# Designing a nanobody against a DUF2116 zinc-ribbon protein

The target is a DUF2116 family Zn-ribbon domain-containing protein from Hymenobacteraceae, possibly a single domain of it. The site is mostly helical, a hydrophobic patch bordered by arginines.

Target sequence: METKGKHCGHCGEPLAGRADKKFCSDQCRARSGNQRKLQDRGERAMRDINLVLRRNRQILQRFSPEGKTTLRREALSLAGFDFRYLTHLYRTQKGNTYHFCYDYGYLLLPEEKVLIVNHQAYMER

Starting nanobody (VHH): QVQLQESGGGLVQPGGSLRLSCAASGTTLSTILMGWYRQAPGKERELVASIDFFGTATYAESVEGRFTISRDNVKNTLYLQMNSLKPEDTAMYYCRDLVTESWGQGTQVTVSS

In silico complex, binder last:
């Protein structure tokens, strides 16, 4: 019997037997199923995190559409901002750390305030 | 400058309901970020309810399930529907513009048998 093209869906070993056989063993079938479940979980997590990051960016943009804006940190929280999520940090030589959600970010200030900024070309250099 | 006016307070028996309104005026803003606060005698002002830019409401634990915040962006009006009122809900209720930090004058809610 020509066995070309029939291989286990997990380990890749040649399959013998019925034409509808997909895995060489119950162990390989279980491992393939577990791999798919892990991938599905990861895709959901990425979508959820991206939704939060997009909303965070929209909030920052809405408060500061054209430039720098200072407001209370509480106002971000009440607008729906989630401080657990950011895309990256930009640190200045003076030790200031800007927290970015894509192209908008904020700097923590004294007295529970924040400075909202947009991304500037000098921050990439 | 935003001006805020609360209304709808009053005296009500325990288990009763009230609907508070907060009208905002004097603004060019397309969307107002607002919340309801309250201050009971001898206590600090506390956040009762807020509604974020995406329409998601957040409530103090003590009022969750009983109070509902809503807004009408065309009228720039914020509402607080208060059901199953308890004596502990007795307070002066304020709306606040969370961007400009402006307060209304307040409306008294008294829950007493």
């Amino acid at each position: 019997m020509e066995t070309k093209g029939k291989h286990c869906g997990h380990c890749g070993e040649p399959l013998a037997g019925r034409a509808d056989k997909k895995f060489c063993s119950d162990q390989c079938r279980a491992r393939s199923g577990n791999q798919r479940k892990l991938q599905d979980r990861g895709e959901r997590a990425m979508r959820d995190i991206n939704l939060v990051l997009r909303r965070n960016r929209q909030i920052l943009q809405r408060f500061s559409p054209e430039g720098k804006t200072t407001l209370r940190r509480e106002a971000l929280s009440l607008a729906g901002f989630d401080f657990r999520y950011l895309t990256h940090l930009y640190r200045t030589q003076k030790g200031n750390t800007y927290h970015f959600c894509y192209d908008y970010g904020y700097l923590l200030l004294p007295e529970e305030k924040v400075l909202i900024v947009n991304h500037q070309a000098y921050m990439e250099r | 400058q935003v001006q805020l006016q609360e209304s709808g307070g009053g005296l009500v028996q325990p288990g009763g309901s009230l609907r508070l309104s907060c009208a905002a005026s004097g603004t060019t803003l397309s969307t107002i970020l607002m919340g309801w606060y309250r201050q009971a005698p001898g206590k600090e002002r506390e956040l009762v309810a807020s509604i974020d830019f995406f329409g998601t409401a957040t409530y103090a634990e003590s009022v969750e399930g009983r109070f509902t915040i809503s807004r009408d962006n065309v009228k720039n009006t914020l509402y607080l529907q208060m059901n199953s009122l308890k004596p502990e809900d007795t307070a002066m209720y304020y709306c606040r513009d969370l961007v400009t930090e402006s307060w209304g004058q307040g409306t008294q809610v008294t829950v007493s048998s």

All structures and binding outcomes here are computed predictions, not measurements. Numbering is sequential along each chain and follows no antibody scheme.

At the start, binder Leu33, Phe53 and Phe54 cover target Ile59, Phe63, Leu78 and Ala79. Binder Val99 also touches target Phe63, and binder Glu101 forms a salt bridge with target Arg72. Each step alters the reference, the best design so far, and is compared with it.

## The hydrophobic patch

Step 1 is F53Y in CDR2. Binder Phe53 lies against target Ile59, Arg62, Phe63 and Ala79, sharing a backbone hydrogen bond with Ala79. Once F53Y is made, the binder is expected to grip far more loosely than the reference. No reliable pose emerges, perhaps because the added hydroxyl finds neither room nor a polar partner.

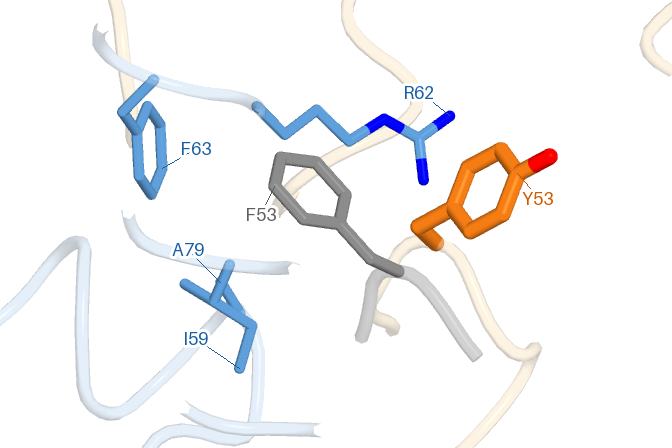
F53Y laid onto the reference pose, with the old side chain gray, the new one orange, and target Ile59, Arg62, Phe63 and Ala79 blue. These views use one predicted model apiece and draw its polar contacts as dashes; some don't hold up in repeat predictions, and the text doesn't count them.

Step 2 is L33I in CDR1, where the leucine contacts target Phe63, Leu78 and Ala79. In this binder, L33I sharply reduces predicted binding, and the pose becomes uncertain. Isoleucine is just as hydrophobic but branches nearer the backbone, which suggests that shape matters here.

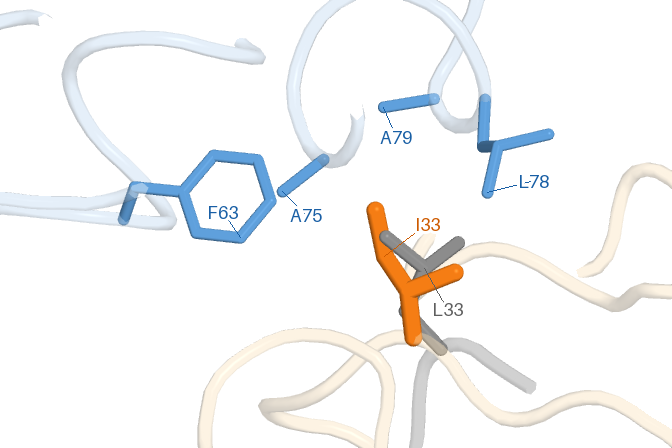
L33I beside target Phe63, Ala75, Leu78 and Ala79.

Step 3 concerns CDR3 Leu98, which touches target Leu78 and makes a backbone hydrogen bond to target Arg72. Change: L98K. Predicted effect on the binder's hold: far looser. The complex has no dependable arrangement; a positive charge near Arg72 may be repelled.

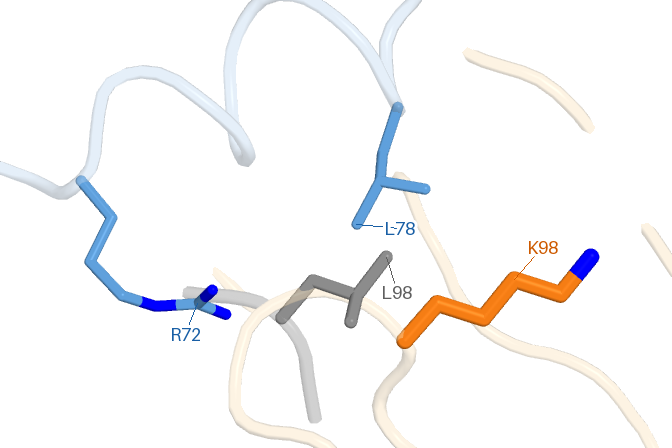
L98K with target Arg72 and Leu78.

## CDR2 and its surroundings

Step 4, S50L, replaces a CDR2 serine that only grazes target Leu78. The S50L variant looks, as modelled, like a much worse binder than the reference. Its placement is unresolved, possibly because leucine needs more space than this edge offers.

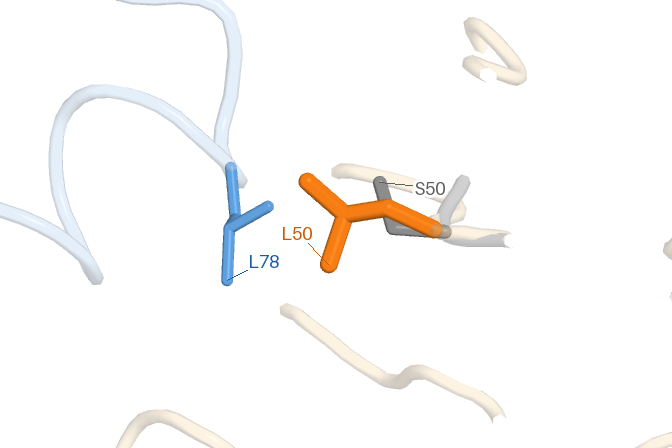
S50L laid onto the reference pose near target Leu78.

Step 5 is F54Q, at a CDR2 ring resting on target Arg55 and Ile59. With this substitution, the binder is predicted to grip much more loosely, and no clear pose remains. A flexible, polar glutamine probably cannot replace a flat ring against isoleucine and the arginine's hydrocarbon stem.

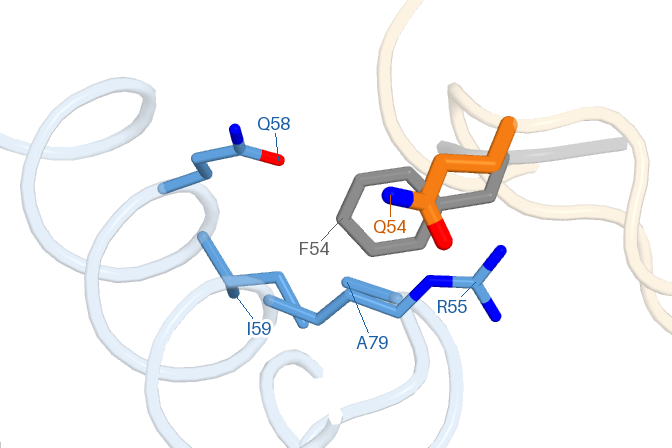
F54Q overlaid on the reference pose with target Arg55, Gln58, Ile59 and Ala79.

Step 6 is D52G. Binder Asp52 sits against target Ala79 and Gly80, where a helix gives way to a loop. D52G greatly reduces computed binding and leaves the docking uncertain. Glycine removes the side chain and may slacken the loop carrying binder Phe53 and Phe54.

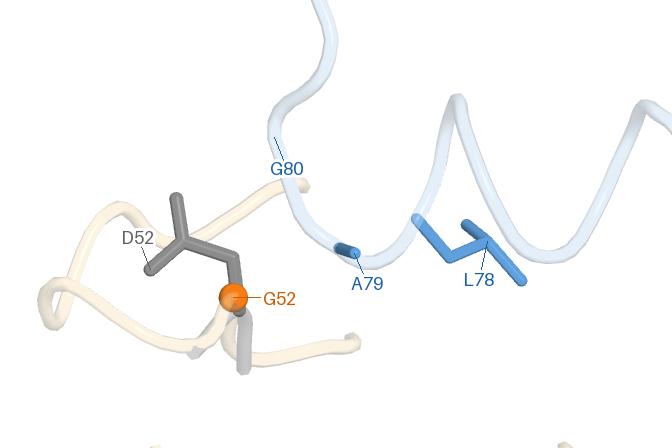
D52G beside target Leu78, Ala79 and Gly80.

Step 7 involves CDR1 Thr31, which brushes target Arg62, and again binder Asp52. Change: T31W+D52N. Expected effect on the hold: far looser. No trustworthy contacts can be assigned. The tryptophan's bulk, the lost negative charge or both could be responsible.

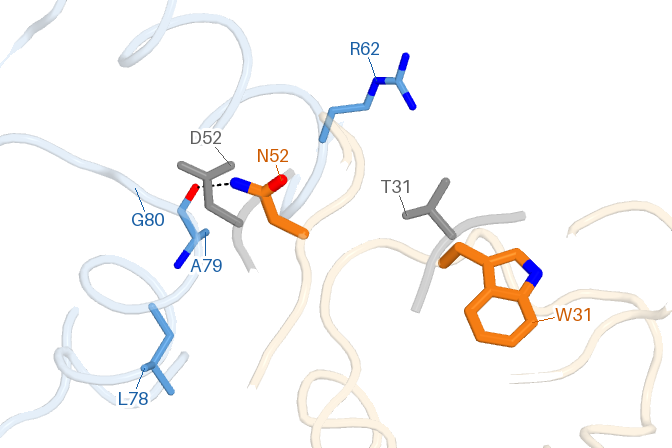
T31W+D52N with target Arg62, Leu78, Ala79 and Gly80.

Step 8 is T58K, at a CDR2 threonine with no lasting target contact. The T58K variant looks like a better binder than the reference in the prediction. The lysine makes no consistent contact either, so the contacts do not explain the gain. T58K is carried forward.

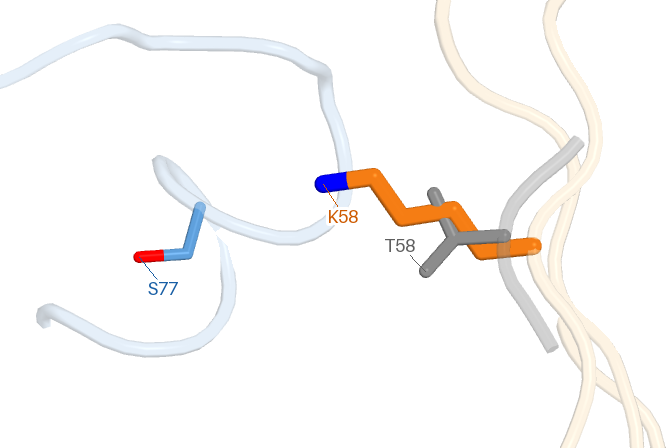
T58K with target Ser77.

Step 9 is S50R+F54G. Binder Ser50 skims target Leu78, while binder Phe54 now covers target Arg55, Gln58 and Ile59. Once both are replaced, the modelled grip is far looser, with no settled pose. Losing the ring and adding a bulky cation are both plausible causes.

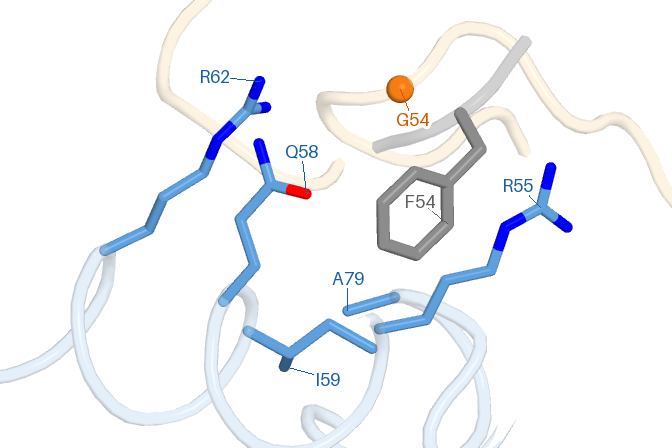
F54G laid onto the reference pose with target Arg55, Gln58, Ile59, Arg62 and Ala79.

## CDR3 and the adjoining patch

Step 10 is L98A, shortening the CDR3 leucine that leans on target Leu78. In this binder, L98A boosts predicted binding. Ala98 meets target Ala75, and target Glu74 gains a hydrogen bond from binder Tyr37 and a salt bridge from binder Arg96. The smaller side chain may let these polar partners approach. The reference now carries T58K+L98A.

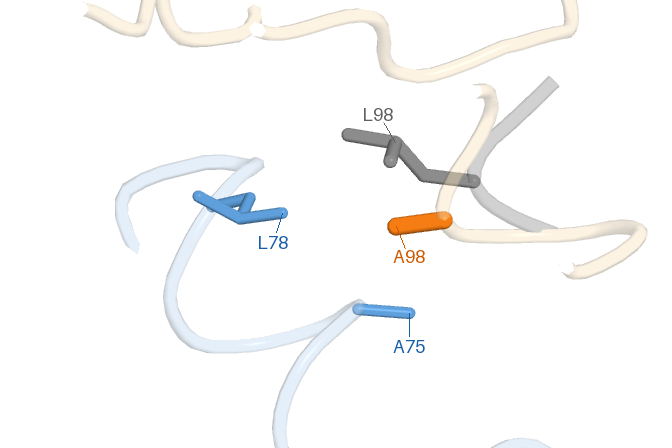
L98A beside target Ala75 and Leu78.

Step 11 alters both CDR2 phenylalanines, which share target Ile59 and reach target Arg55 and Phe63 between them. Change: F53Y+F54L. Computed effect on the hold: much looser. The binder has no convincing placement. F53Y was damaging alone and may suffice, leaving the leucine's effect unknown.

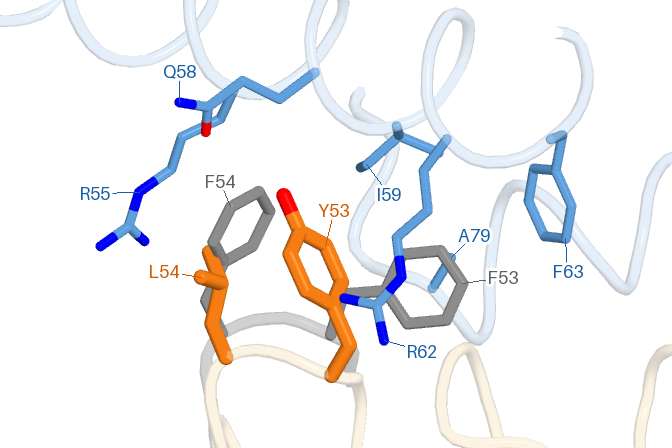
F53Y+F54L overlaid on the reference pose with target Arg55, Gln58, Ile59, Arg62, Phe63 and Ala79.

Step 12 is S30L+A98E. CDR1 Ser30 has a backbone hydrogen bond to target Arg62, and binder Ala98 touches target Ala75. The variant looks like a far worse binder in the model, and its pose is unreliable. Glutamate might crowd the helix or repel target Glu74, although S30L could also contribute.

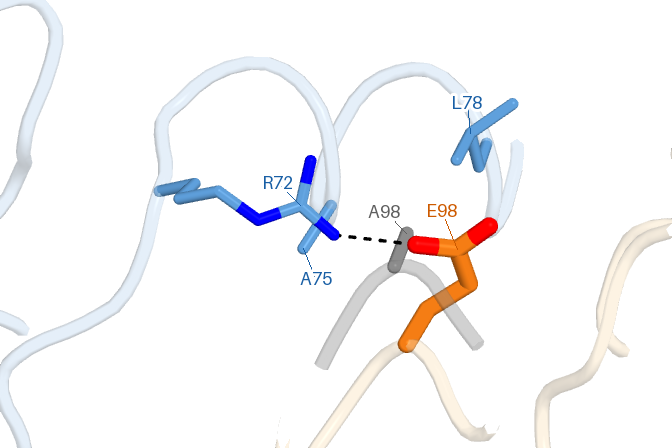
A98E with target Arg72, Ala75 and Leu78.

## CDR1 and CDR2 along the helices

Step 13 is L33Y+D52E. Binder Leu33 now rests on target Ala75, Leu78 and Ala79, and binder Asp52 on target Ala79 and Gly80. Once the pair is made, the binder is expected to grip far more loosely. No firm pose is found. Both side chains grow, which may keep the binder from approaching these small target residues.

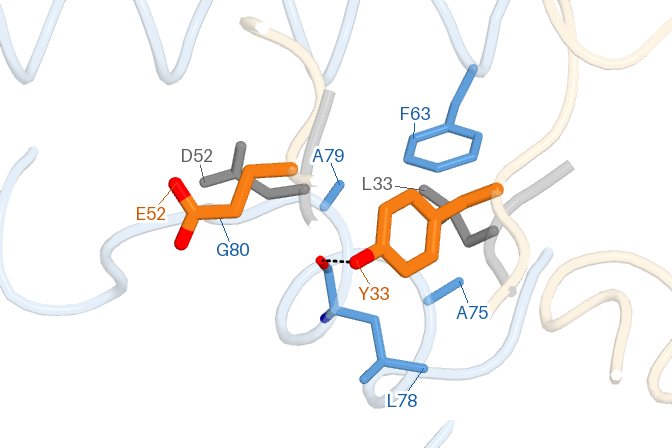
L33Y+D52E with target Phe63, Ala75, Leu78, Ala79 and Gly80.

Step 14, D52L+K58T, replaces the aspartate facing target Ala79 and Gly80 and reverts binder Lys58, which lacks a regular contact. The combination strongly reduces predicted binding, leaving the contacts undefined. The reversion gives up an earlier gain, and leucine may suit the target loop poorly.

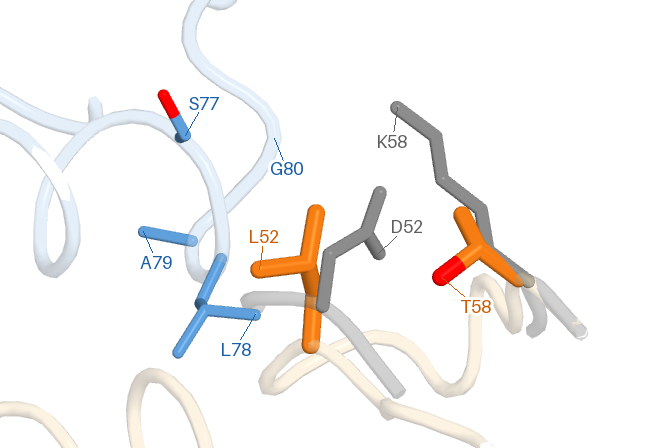
D52L+K58T laid onto the reference pose with target Ser77, Leu78, Ala79 and Gly80.

Step 15 revisits binder Leu33, on target Ala75, Leu78 and Ala79, and binder Phe54, on target Arg55, Gln58 and Ile59. Change: L33I+F54V. Modelled effect on the hold: far looser. The docking is unclear. L33I has already fared badly alone, and valine probably covers too little of the ring's footprint.

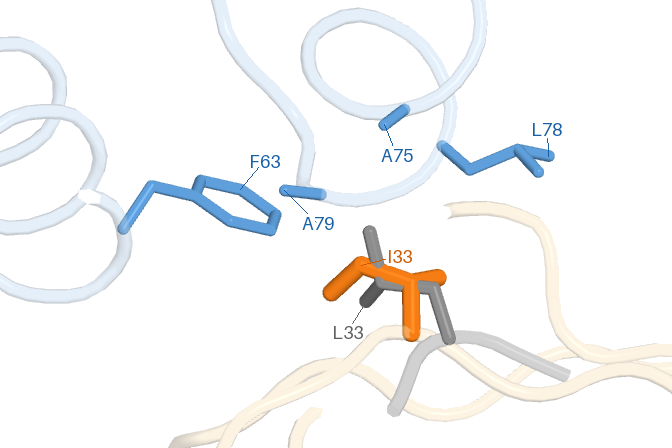
L33I among target Phe63, Ala75, Leu78 and Ala79.

Step 16 is L29S, at a CDR1 leucine without a persistent target contact. As computed, the L29S variant looks like a worse binder than the reference. Ser29 has no steady partner either, but its neighbours shift. Binder Ser30 loses its bond to target Arg62, and binder Leu33 leaves target Ala75 and Leu78. Meanwhile binder Ile32 reaches target Phe63, and binder Met34 reaches target Leu78 and Ala79. Leu29 may therefore support the loop's shape from within.

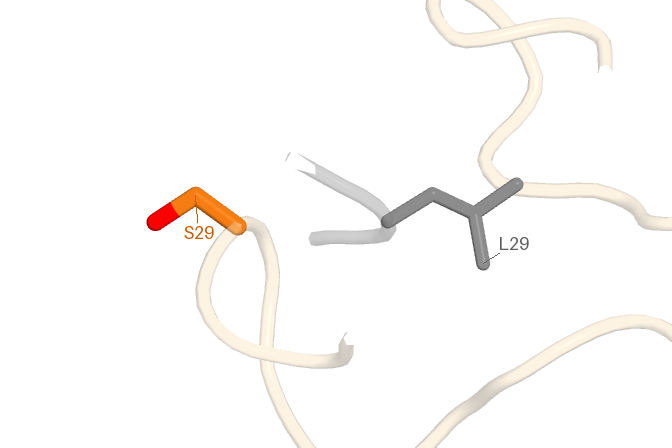
L29S with the reference binder laid onto the new pose, and no target residue near enough to draw.

Step 17 is F54D, exchanging the ring on target Arg55, Gln58 and Ile59 for an acid. Once F54D is made, the predicted grip is far looser, without a credible pose. Aspartate could in principle pair with Arg55, but this result and F54Q suggest that broad nonpolar contact matters more.

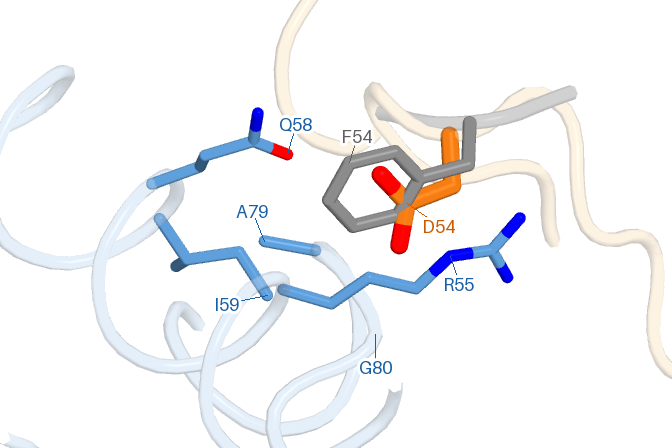
F54D overlaid on the reference pose with target Arg55, Gln58, Ile59, Ala79 and Gly80.

Step 18 is T28S+I32F, at CDR1 positions that make no sustained contact with the target. In this binder, the pair boosts predicted binding and is kept. Neither new residue engages the target steadily, and the hydrogen bonds from binder Ser30 to target Arg62 and binder Tyr37 to target Glu74 disappear. The contacts do not account for the gain, and neither substitution can be credited alone.

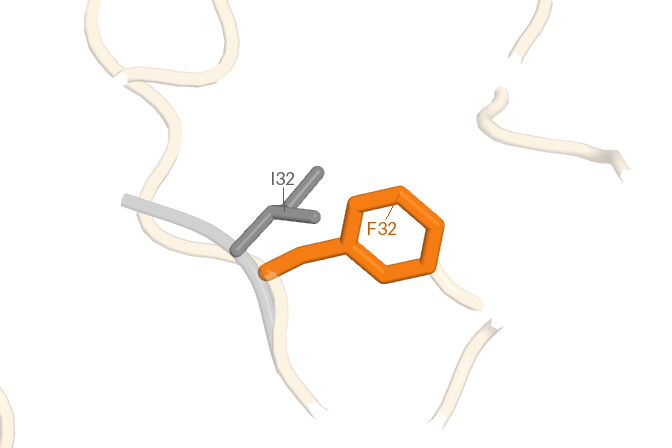
I32F, with no target residue close enough to show.

## The whole interface

The best design is T28S+I32F+T58K+L98A. It is predicted to bind far better than the starting nanobody, with moderate confidence in its interface.

Final sequence: QVQLQESGGGLVQPGGSLRLSCAASGTSLSTFLMGWYRQAPGKERELVASIDFFGTAKYAESVEGRFTISRDNVKNTLYLQMNSLKPEDTAMYYCRDAVTESWGQGTQVTVSS

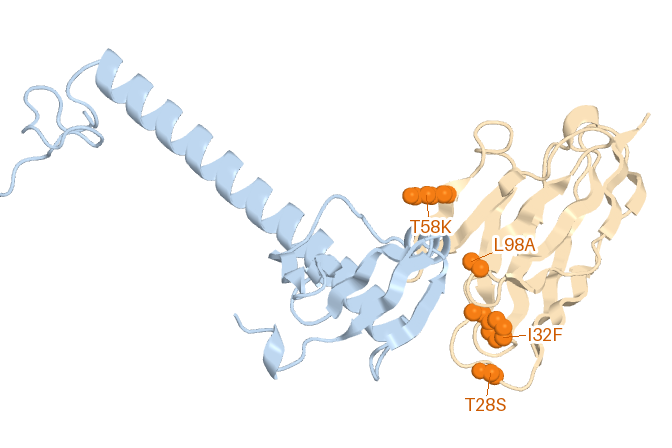
The final complex, with the target pale blue, the binder pale orange and side chains that differ from the start as orange spheres.

The predictions favor a closely fitted hydrophobic centre. Binder Phe53 spans target Ile59, Arg62, Phe63 and Ala79 and bonds to the Ala79 backbone, while binder Phe54 covers target Arg55, Gln58 and Ile59. Leucine at binder position 33 suits target Ala75, Leu78 and Ala79, and aspartate at 52 suits target Ala79 and Gly80.

In CDR3, alanine is preferred to leucine or lysine at 98, apparently for its small size. Binder Val99 touches target Phe63, and binder Arg96 and Glu101 pair with target Glu74 and Arg72 respectively, though no step tests these binder residues. Away from direct contact, the predictions favor binder Leu29, Lys58, and Ser28 together with Phe32.

They disfavor a hydroxyl on binder Phe53, polar replacements for Phe54, altered branching at 33, glycine at 52, bulk at 50 and, probably, a long charged side chain of either sign at 98.